# Reading an antibody interface on an alpha-L-fucosidase domain protein

The starting design is an antibody Fv modelled against strands and loops of an alpha-L-fucosidase C-terminal domain-containing protein from the PVC group.

Target sequence, possibly a single domain: MGGRPIRSLVNENLAPYCQEDIRFTVKEGNLYAFVLARPTKDIVIKTLATGGLYEDEIARVSMLGSDERIEWNRSAAGLAIKLPQTLPGQRVVGFEIPAQ

Starting design, numbered sequentially along each chain: VH: DVQLQESGPSLVKPSQTLSLTCSVTGDTLSFFVWSWIRKFPGNRLEYMGYVLINDDTEYNPSLKSRISITRDTSKNQYYLDLNSVTTEDTATYYCANMDLDYWGQGTLVTVSA VL: DIVLTQSPATLSVTPGNSVSLSCRASQSVRSYLHWYQQKSHESPRLLIKAASTRVSGIPSRFSGSGSGTDFTLSINSVETEDFGMYFCQQSKNAILTFGGGTKLEIK

Predicted structure:
């Protein structure tokens, strides 16, 4: 390291997030998917593919902080979401997937 | 109200690249995944792979790195390139969506010297 | 890689009789198993999705059953228009696979 330690500033993530970095939470049975970087292209959430660990049917997908109708499709390739026209916030975009 | 149509050569020589185009018309907003499938003589179907709306691809391991699937959103077209073909690649080629409920008519490609 | 094995390879039947076609998966596909009909010189037609859900416009004489690794397509009172190839297909894994097919032919 050339004698310049920065150990006191160790970040949890040493690389910036990209739009493929997704974080999930569950609240009151509803699934929330957070895209950890502001998306600039259509979104694919591969961990929500049919046949994967999320076994429930997905019937609706909405964007947190927006009334924009979300165009989406779930298949064995993943949950595909067309890039919304207007994104709320600066960095993180959240999607709500209600319980069935 | 979605239609798919394959186009390209019907005859390709061994060692060349097979290149096909799928043109998608109608309600294209319903398409999220663009697939290629082929049917060999003897009625065996093989799923070749797909391209997603974010341009990610997934290919059948049996095709190794010979296959490339790409798309041009401005033309509502997507493409199959299969390199280094042999007579074993003779098949009817179909384009389809991921759920395989929309299929093109199919185009027969013969690989022959 | 999920292998689907269809049996029998050929099934001869007199119109009016009922038949069952088998599809076995090498590992569980849960209910992500679909059935297609393909007649000569035509594209495949989806009949049954998700093991048992008949697609709109498909006659009620077609039905599907099973889950996990063992699946059946049943055709009650076969009609002459039903002859052709039948394929099962799994969508549990992203690289989709097809069974080898069952040819339904007139006895």
């Amino acid at each position: 390291m050339g004698g310049r330690p920065i150990r006191s500033l160790v970040n949890e993530n040493l690389a910036p997030y990209c739009q493929e970095d997704i974080r999930f939470t569950v609240k009151e049975g509803n699934l929330y998917a957070f895209v950890l970087a502001r998306p600039t292209k259509d979104i694919v959430i591969k961990t929500l593919a049919t046949g994967g660990l999320y076994e429930d049917e997905i019937a609706r997908v909405s964007m947190l902080g927006s009334d924009e109708r979300i165009e989406w499709n779930r298949s064995a390739a993943g949950l595909a979401i067309k890039l919304p026209q207007t994104l709320p916030g600066q960095r993180v975009v959240g999607f709500e997937i209600p319980a069935q | 109200d979605v239609q798919l149509q394959e186009s390209g050569p019907s005859l390709v020589k061994p060692s060349q690249t097979l290149s096909l185009t799928c043109s998608v018309t109608g309600d294209t907003l319903s398409f999220f995944v663009w697939s290629w499938i082929r049917k060999f003589p003897g009625n065996r179907l093989e799923y070749m792979g797909y391209v997603l709306i974010n341009d990610d691809t997934e290919y059948n391991p049996s095709l190794k790195s010979r296959i490339s699937i790409t798309r041009d959103t401005s033309k509502n077209q997507y493409y199959l390139d299969l390199n280094s073909v042999t007579t074993e690649d003779t098949a009817t080629y179909y384009c389809a969506n991921m759920d395989l409920d929309y299929w093109g008519q199919g185009t027969l490609v013969t690989v022959s010297a | 890689d999920i292998v689907l094995t269809q049996s029998p390879a050929t099934l001869s039947v007199t119109p009016g009789n009922s038949v069952s076609l088998s599809c076995r998966a090498s590992q569980s596909v849960r209910s992500y198993l679909h059935w297609y009909q393909q007649k000569s010189h035509e594209s495949p037609r989806l009949l049954i999705k998700a093991a048992s859900t008949r697609v709109s416009g498909i006659p009620s004489r077609f039905s599907g059953s099973g889950s996990g690794t063992d699946f059946t397509l049943s055709i009650n009172s076969v009609e002459t228009e039903d002859f052709g190839m039948y394929f099962c297909q799994q969508s549990k894994n992203a690289i989709l696979t097809f069974g080898g097919g069952t040819k339904l032919e007139i006895k």

The heavy chain lies across the target's strands, around Val44 and Ala80, and reaches the loop carrying Ala76 and Ala77. The light chain meets the target's Gly51 loop. All structures and binding effects here come from a prediction model, not from laboratory measurement.

## 1. Heavy Y50T and I53S

Heavy Tyr50 rests on target Ala77, and heavy Ile53 sits against target Asp42, Ala80, Ile81 and Lys82. What happens with small, polar replacements? The design is predicted to bind far worse, with no reliable placement. Lost nonpolar surface may be responsible, at either position.

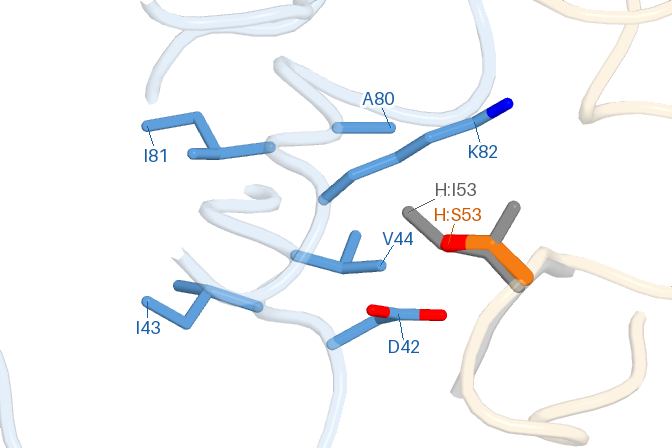
Heavy I53S overlaid on the earlier pose near Asp42, Ala80, Ile81 and Lys82, with the old side chain gray, the new one orange and target residues blue. Throughout, dashed lines are the polar contacts of just the one model drawn; the text follows the consensus of the predictions, so the two can differ.

## 2. Heavy M98F and light R30K

Heavy Met98 lies along target Ser75, Ala76 and Ala77, while light Arg30 touches target Glu55 and hydrogen-bonds to the Gly51 backbone. How do phenylalanine and lysine compare? They are predicted to destabilize the complex greatly, leaving its arrangement uncertain. A rigid ring may fit poorly, or lysine may miss arginine's hydrogen-bonding geometry.

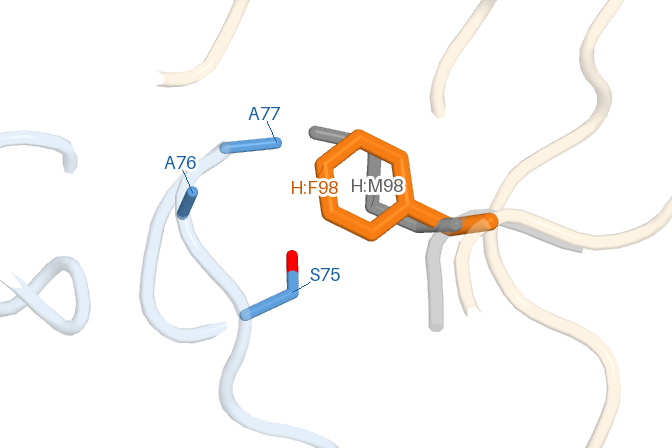
Heavy M98F beside target Ser75, Ala76 and Ala77.

## 3. Heavy F32I

Heavy Phe32 covers target Glu71, Trp72, Asn73, Ala80 and Lys82. What does another hydrophobic residue do here? This design is expected to be a much weaker binder and has no dependable pose. The lone mutation suggests that a flat ring suits this surface better than a branched side chain.

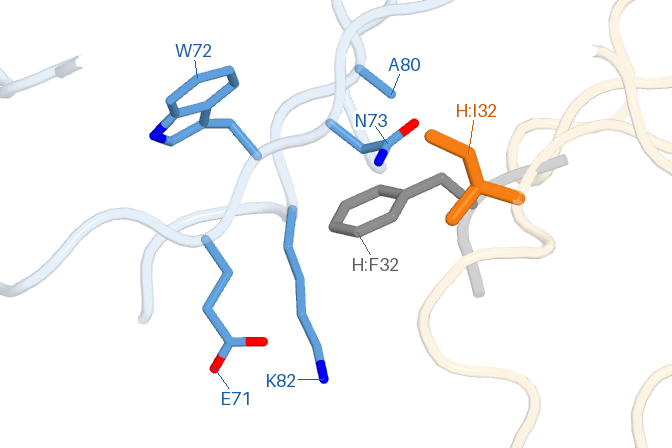
Heavy F32I with target Glu71, Trp72, Asn73, Ala80 and Lys82.

## 4. Heavy L29M and D99Y

Heavy Leu29 hydrogen-bonds through its backbone to target Lys82, and heavy Asp99 grazes target Asn73 and Ser75. How do methionine and tyrosine fare? Predicted binding is far worse, and the docking is unresolved. Tyrosine might crowd the interface, but the old contacts offer little explanation.

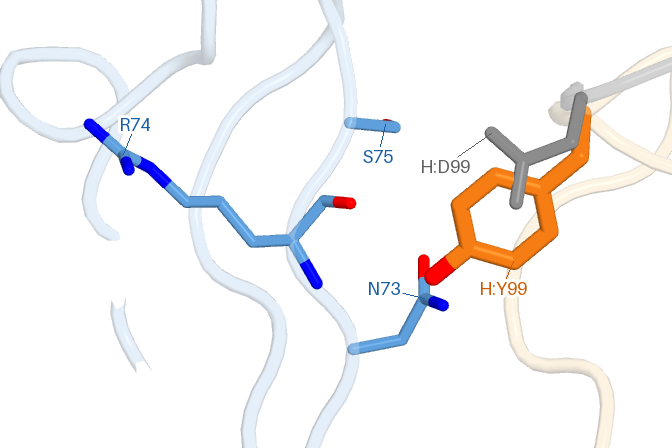
Heavy D99Y overlaid on the earlier pose near target Asn73, Arg74 and Ser75.

## 5. Heavy L29F and I53A

What if heavy Leu29, bonded to target Lys82, grows while heavy Ile53, against target Ala80 and Ile81, shrinks? The pair is predicted to destabilize the complex severely, and no trustworthy pose emerges. Alanine, like serine, may leave a gap at position 53, though Phe29 could also contribute.

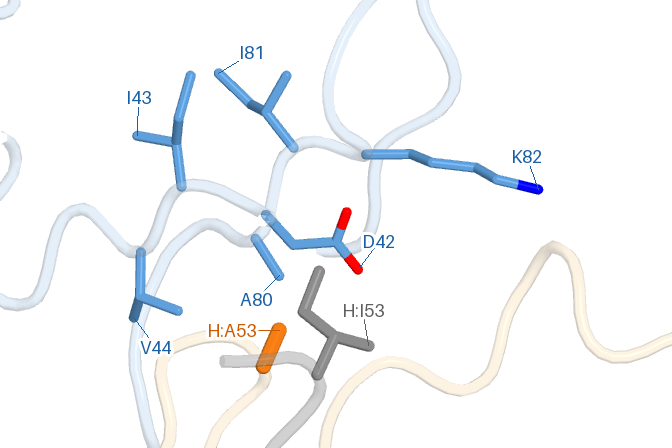
Heavy I53A near target Asp42, Ala80, Ile81 and Lys82.

## 6. Heavy M98W and light K92Y

Heavy Met98 follows the target's Ala76 loop, and light Lys92 touches target Gly51 and hydrogen-bonds to its backbone. What do aromatics bring? A much weaker binder is expected, with its position undetermined. Tryptophan may be too bulky, and tyrosine may be unable to reproduce lysine's bond.

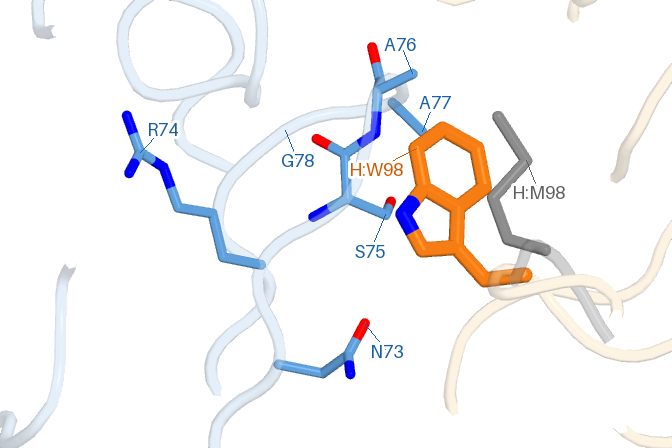
Heavy M98W overlaid on the earlier pose near target Ser75, Ala76 and Ala77.

## 7. Heavy F32G and D56V

Heavy Phe32 covers the target patch around Trp72, and heavy Asp56 forms a salt bridge with target Lys46. What follows from removing ring and charge? The design is predicted to bind worse.

Gly32 makes no lasting contact, and Val56 only brushes Lys46. Heavy Leu29 and Ile53 lose target Lys82, and heavy Asn54 loses target Val44. However, heavy Phe31 now meets target Glu71, Trp72 and Asn73. This substitute ring may soften the loss, using room that isoleucine would not leave.

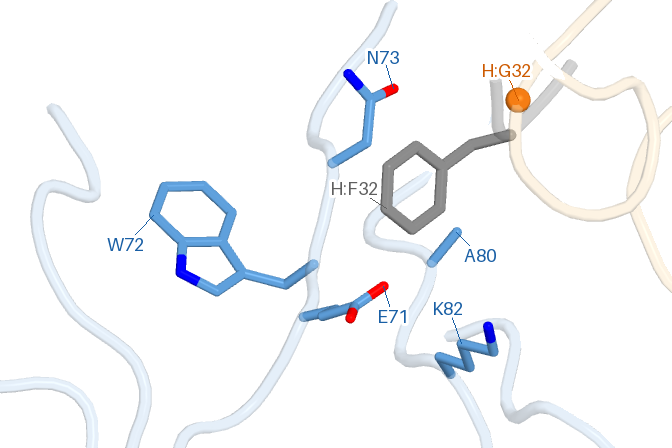
Heavy F32G with target Glu71, Trp72, Asn73, Ala80 and Lys82.

## 8. Light R30V and Y32I

Light Arg30 and Tyr32 both hydrogen-bond to the target's Gly51 backbone, and they touch target Glu55 and Thr50, respectively. How does this loop take to aliphatic partners? Binding is predicted to be far worse, without a credible pose. Neither new side chain can donate a hydrogen bond, a plausible cause.

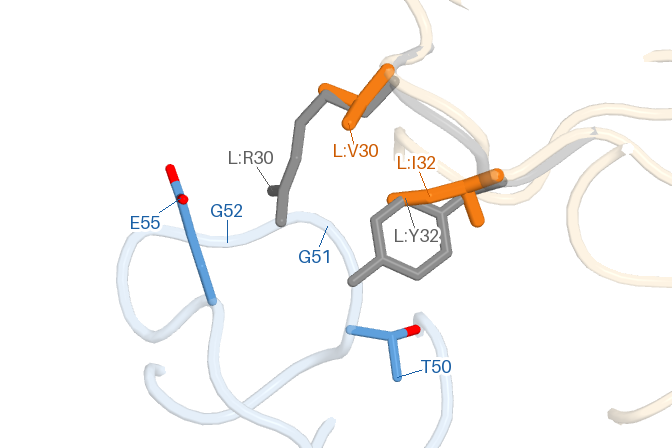
Light R30V and Y32I overlaid on the earlier pose near target Thr50, Gly51 and Glu55.

## 9. Heavy L29H and E58D

Heavy Leu29 has its backbone bond to target Lys82, while heavy Glu58 makes no consistent contact. What do histidine and a shorter acid change? They are predicted to stabilize the complex, and this design becomes the current lead.

His29 keeps the bond, Asp58 stays clear of the target, and heavy Leu52 gains contact with target Ala77. A subtle loop adjustment may help, but neither mutation can be credited alone.

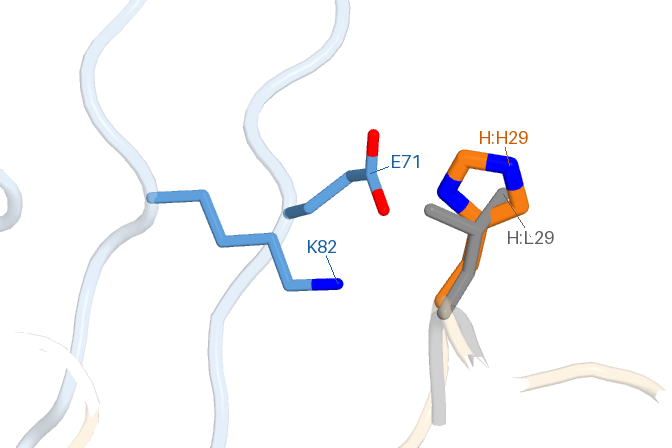
Heavy L29H near target Glu71 and Lys82.

## 10. Heavy F31L and light K92Y

Heavy Phe31 skims target Lys82, and light Lys92 bonds to the Gly51 backbone. Where do leucine and tyrosine take the current lead? The result is expected to be a far weaker binder.

Leu31 still skims Lys82, while Tyr92 touches Gly51 without the hydrogen bond. Light Tyr32 loses its packing against Gly51, and heavy Met98 loses target Ala76. Both designs containing K92Y fare badly, which casts suspicion on it without isolating it.

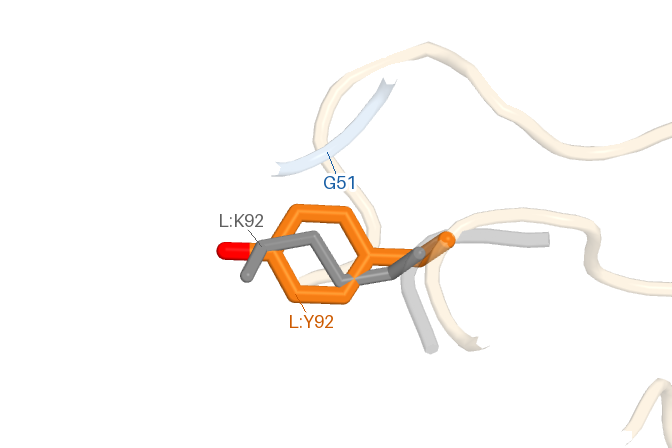
Light K92Y beside target Gly51.

## 11. Heavy V33S and light N93K

Heavy Val33 lightly touches target Ser75 and Ala77, as light Asn93 does target Ala76. What comes of altering these marginal contacts? The design is predicted to bind better and becomes the current lead, retaining His29 and Asp58. Ser33 has no persistent contact and Lys93 only grazes Ala76, so their contacts do not explain the gain.

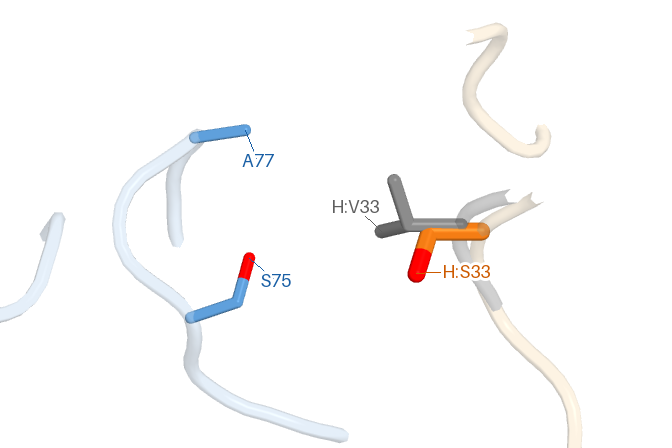
Heavy V33S near target Ser75 and Ala77.

## 12. Heavy H29N and I53F

In the current lead, heavy His29 touches and hydrogen-bonds to target Glu71, besides its backbone bond to Lys82. Heavy Ile53 still sits against target Ala80 and Ile81. What do asparagine and phenylalanine do? They are predicted to destabilize the complex markedly.

Asn29 keeps only the backbone bond. Phe53 extends its contacts to target Ile43 and Val44, but heavy Asp56 loses its packing against target Lys46, and heavy Met98 loses Ser75. The ring may displace its neighbors, or losing Glu71 may matter.

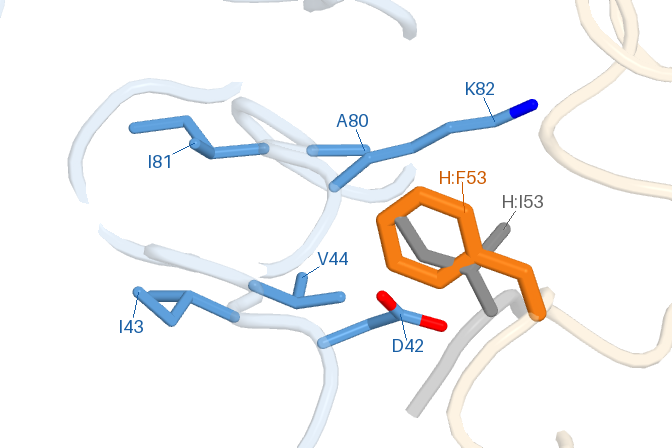
Heavy I53F with target Asp42, Ile43, Val44, Ala80, Ile81 and Lys82.

## 13. Heavy Y50H

Heavy Tyr50 leans on target Ala77. What does a smaller ring do? This design is expected to be a stronger binder, and it becomes the current lead.

His50 hardly reaches Ala77, heavy Met98 loses target Ser75, and light Ala94 loses target Ala76. The gain belongs to this mutation, yet the contacts do not account for it. Relief of crowding is possible, although the still smaller threonine fared badly alongside I53S.

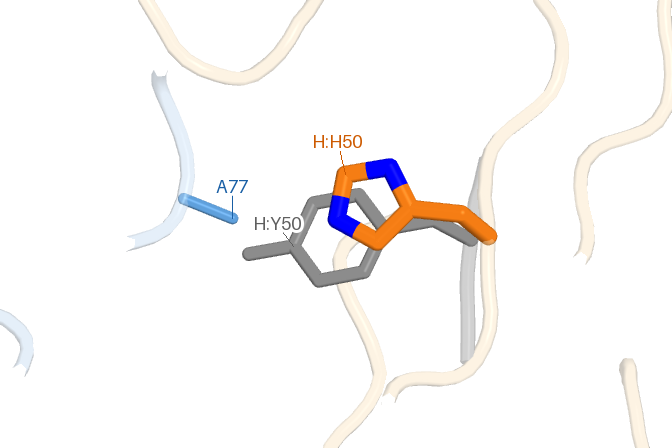
Heavy Y50H beside target Ala77.

## 14. Heavy I53Y and light R30G

Heavy Ile53 contacts target Asp42, Ala80, Ile81 and Lys82, while light Arg30 now touches only target Glu55. What if one grows and the other loses its side chain? Predicted binding becomes far worse, with no convincing placement. Tyrosine may overfill the site, and glycine removes a positive charge near Glu55.

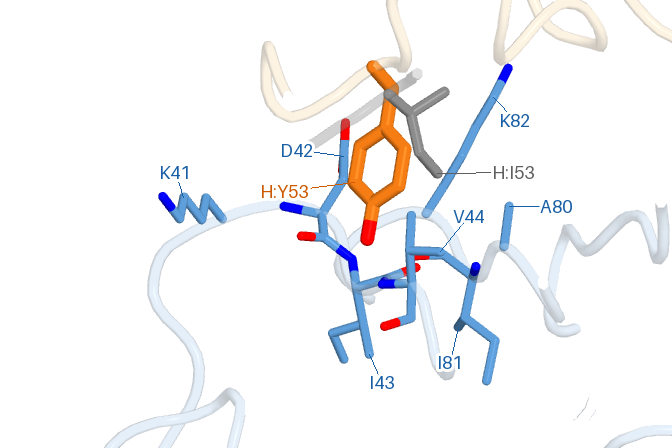
Heavy I53Y overlaid on the earlier pose near target Asp42, Val44, Ala80, Ile81 and Lys82.

## 15. Heavy L52I and D56N

Heavy Leu52 spans target Val44 and Ala77, and heavy Asp56 pairs with target Lys46. How do close chemical relatives perform? The design is predicted to bind worse. Ile52 keeps the same partners, but Asn56 scarcely reaches Lys46, making the lost salt bridge the likelier cause.

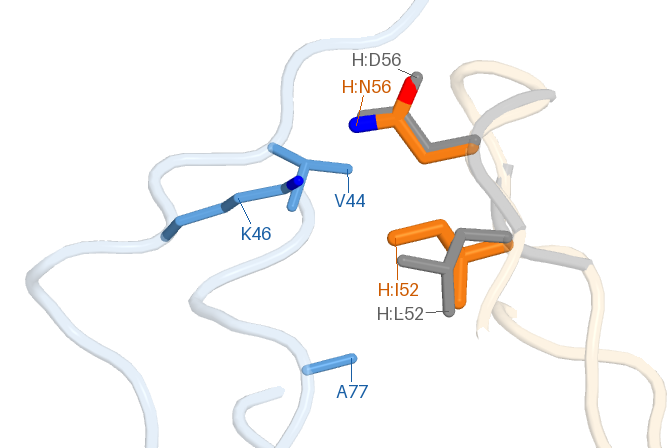
Heavy L52I and D56N with target Val44, Lys46 and Ala77.

## 16. Heavy F32G and D56W

What happens when heavy Phe32 gives up its ring near target Trp72, and heavy Asp56, the partner of target Lys46, gains one? A much weaker binder is expected.

Gly32 has no stable contact, and heavy Phe31 again moves onto target Glu71, Trp72 and Asn73. Trp56 touches target Gly2, Gly3, Glu20 and Lys46, while heavy His29 loses its bond to Lys82. The added surface apparently cannot make up for the lost interactions.

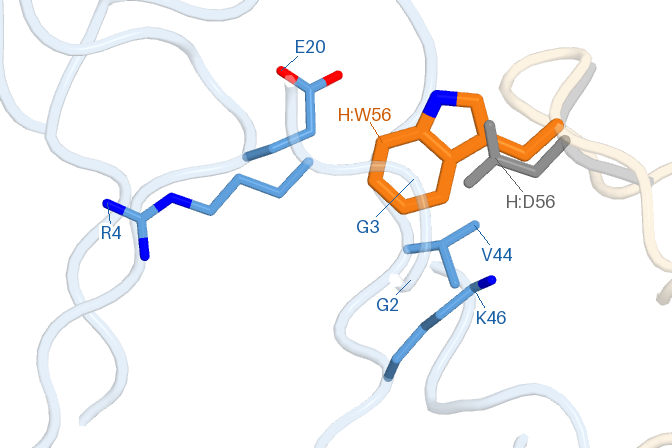
Heavy D56W with target Gly2, Gly3, Glu20 and Lys46.

## What this target wants

The best overall is design 13, carrying heavy L29H, V33S, Y50H and E58D with light N93K. It is predicted to bind far better than the start, with a confidently modelled interface.

Final design: VH: DVQLQESGPSLVKPSQTLSLTCSVTGDTHSFFSWSWIRKFPGNRLEYMGHVLINDDTDYNPSLKSRISITRDTSKNQYYLDLNSVTTEDTATYYCANMDLDYWGQGTLVTVSA VL: DIVLTQSPATLSVTPGNSVSLSCRASQSVRSYLHWYQQKSHESPRLLIKAASTRVSGIPSRFSGSGSGTDFTLSINSVETEDFGMYFCQQSKKAILTFGGGTKLEIK

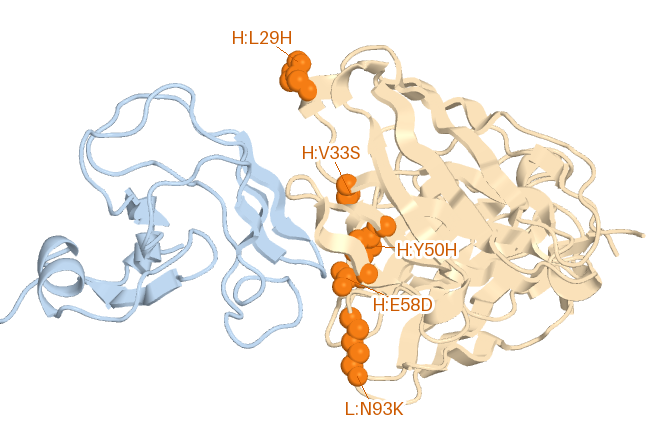
The final complex, with the target pale blue, the binder pale orange and side chains that differ from the start as orange spheres.

On the heavy chain, the predictions favor an aromatic Phe32 against the target's Trp72 patch, a medium-sized hydrophobic Ile53 against Ala80 and Ile81, and an acidic Asp56 opposite Lys46. Flexible Met98 follows target Ala76 and Ala77, Leu52 and Asn54 cover Val44, and His29 keeps the backbone bond to Lys82. Histidine is preferred to tyrosine at heavy 50.

On the light chain, they favor Lys92 donating a hydrogen bond to the target's Gly51 backbone, Tyr32 against Thr50 and Gly51, and Arg30 beside Glu55.

They argue against replacing heavy Phe32, shrinking or enlarging Ile53, neutralizing Asp56, putting rings at heavy 98, or stripping the light chain's hydrogen-bond donors. Apart from F32I, these warnings rest on paired mutations. The predicted gains come from changing lightly engaged side chains while leaving the central ones in place.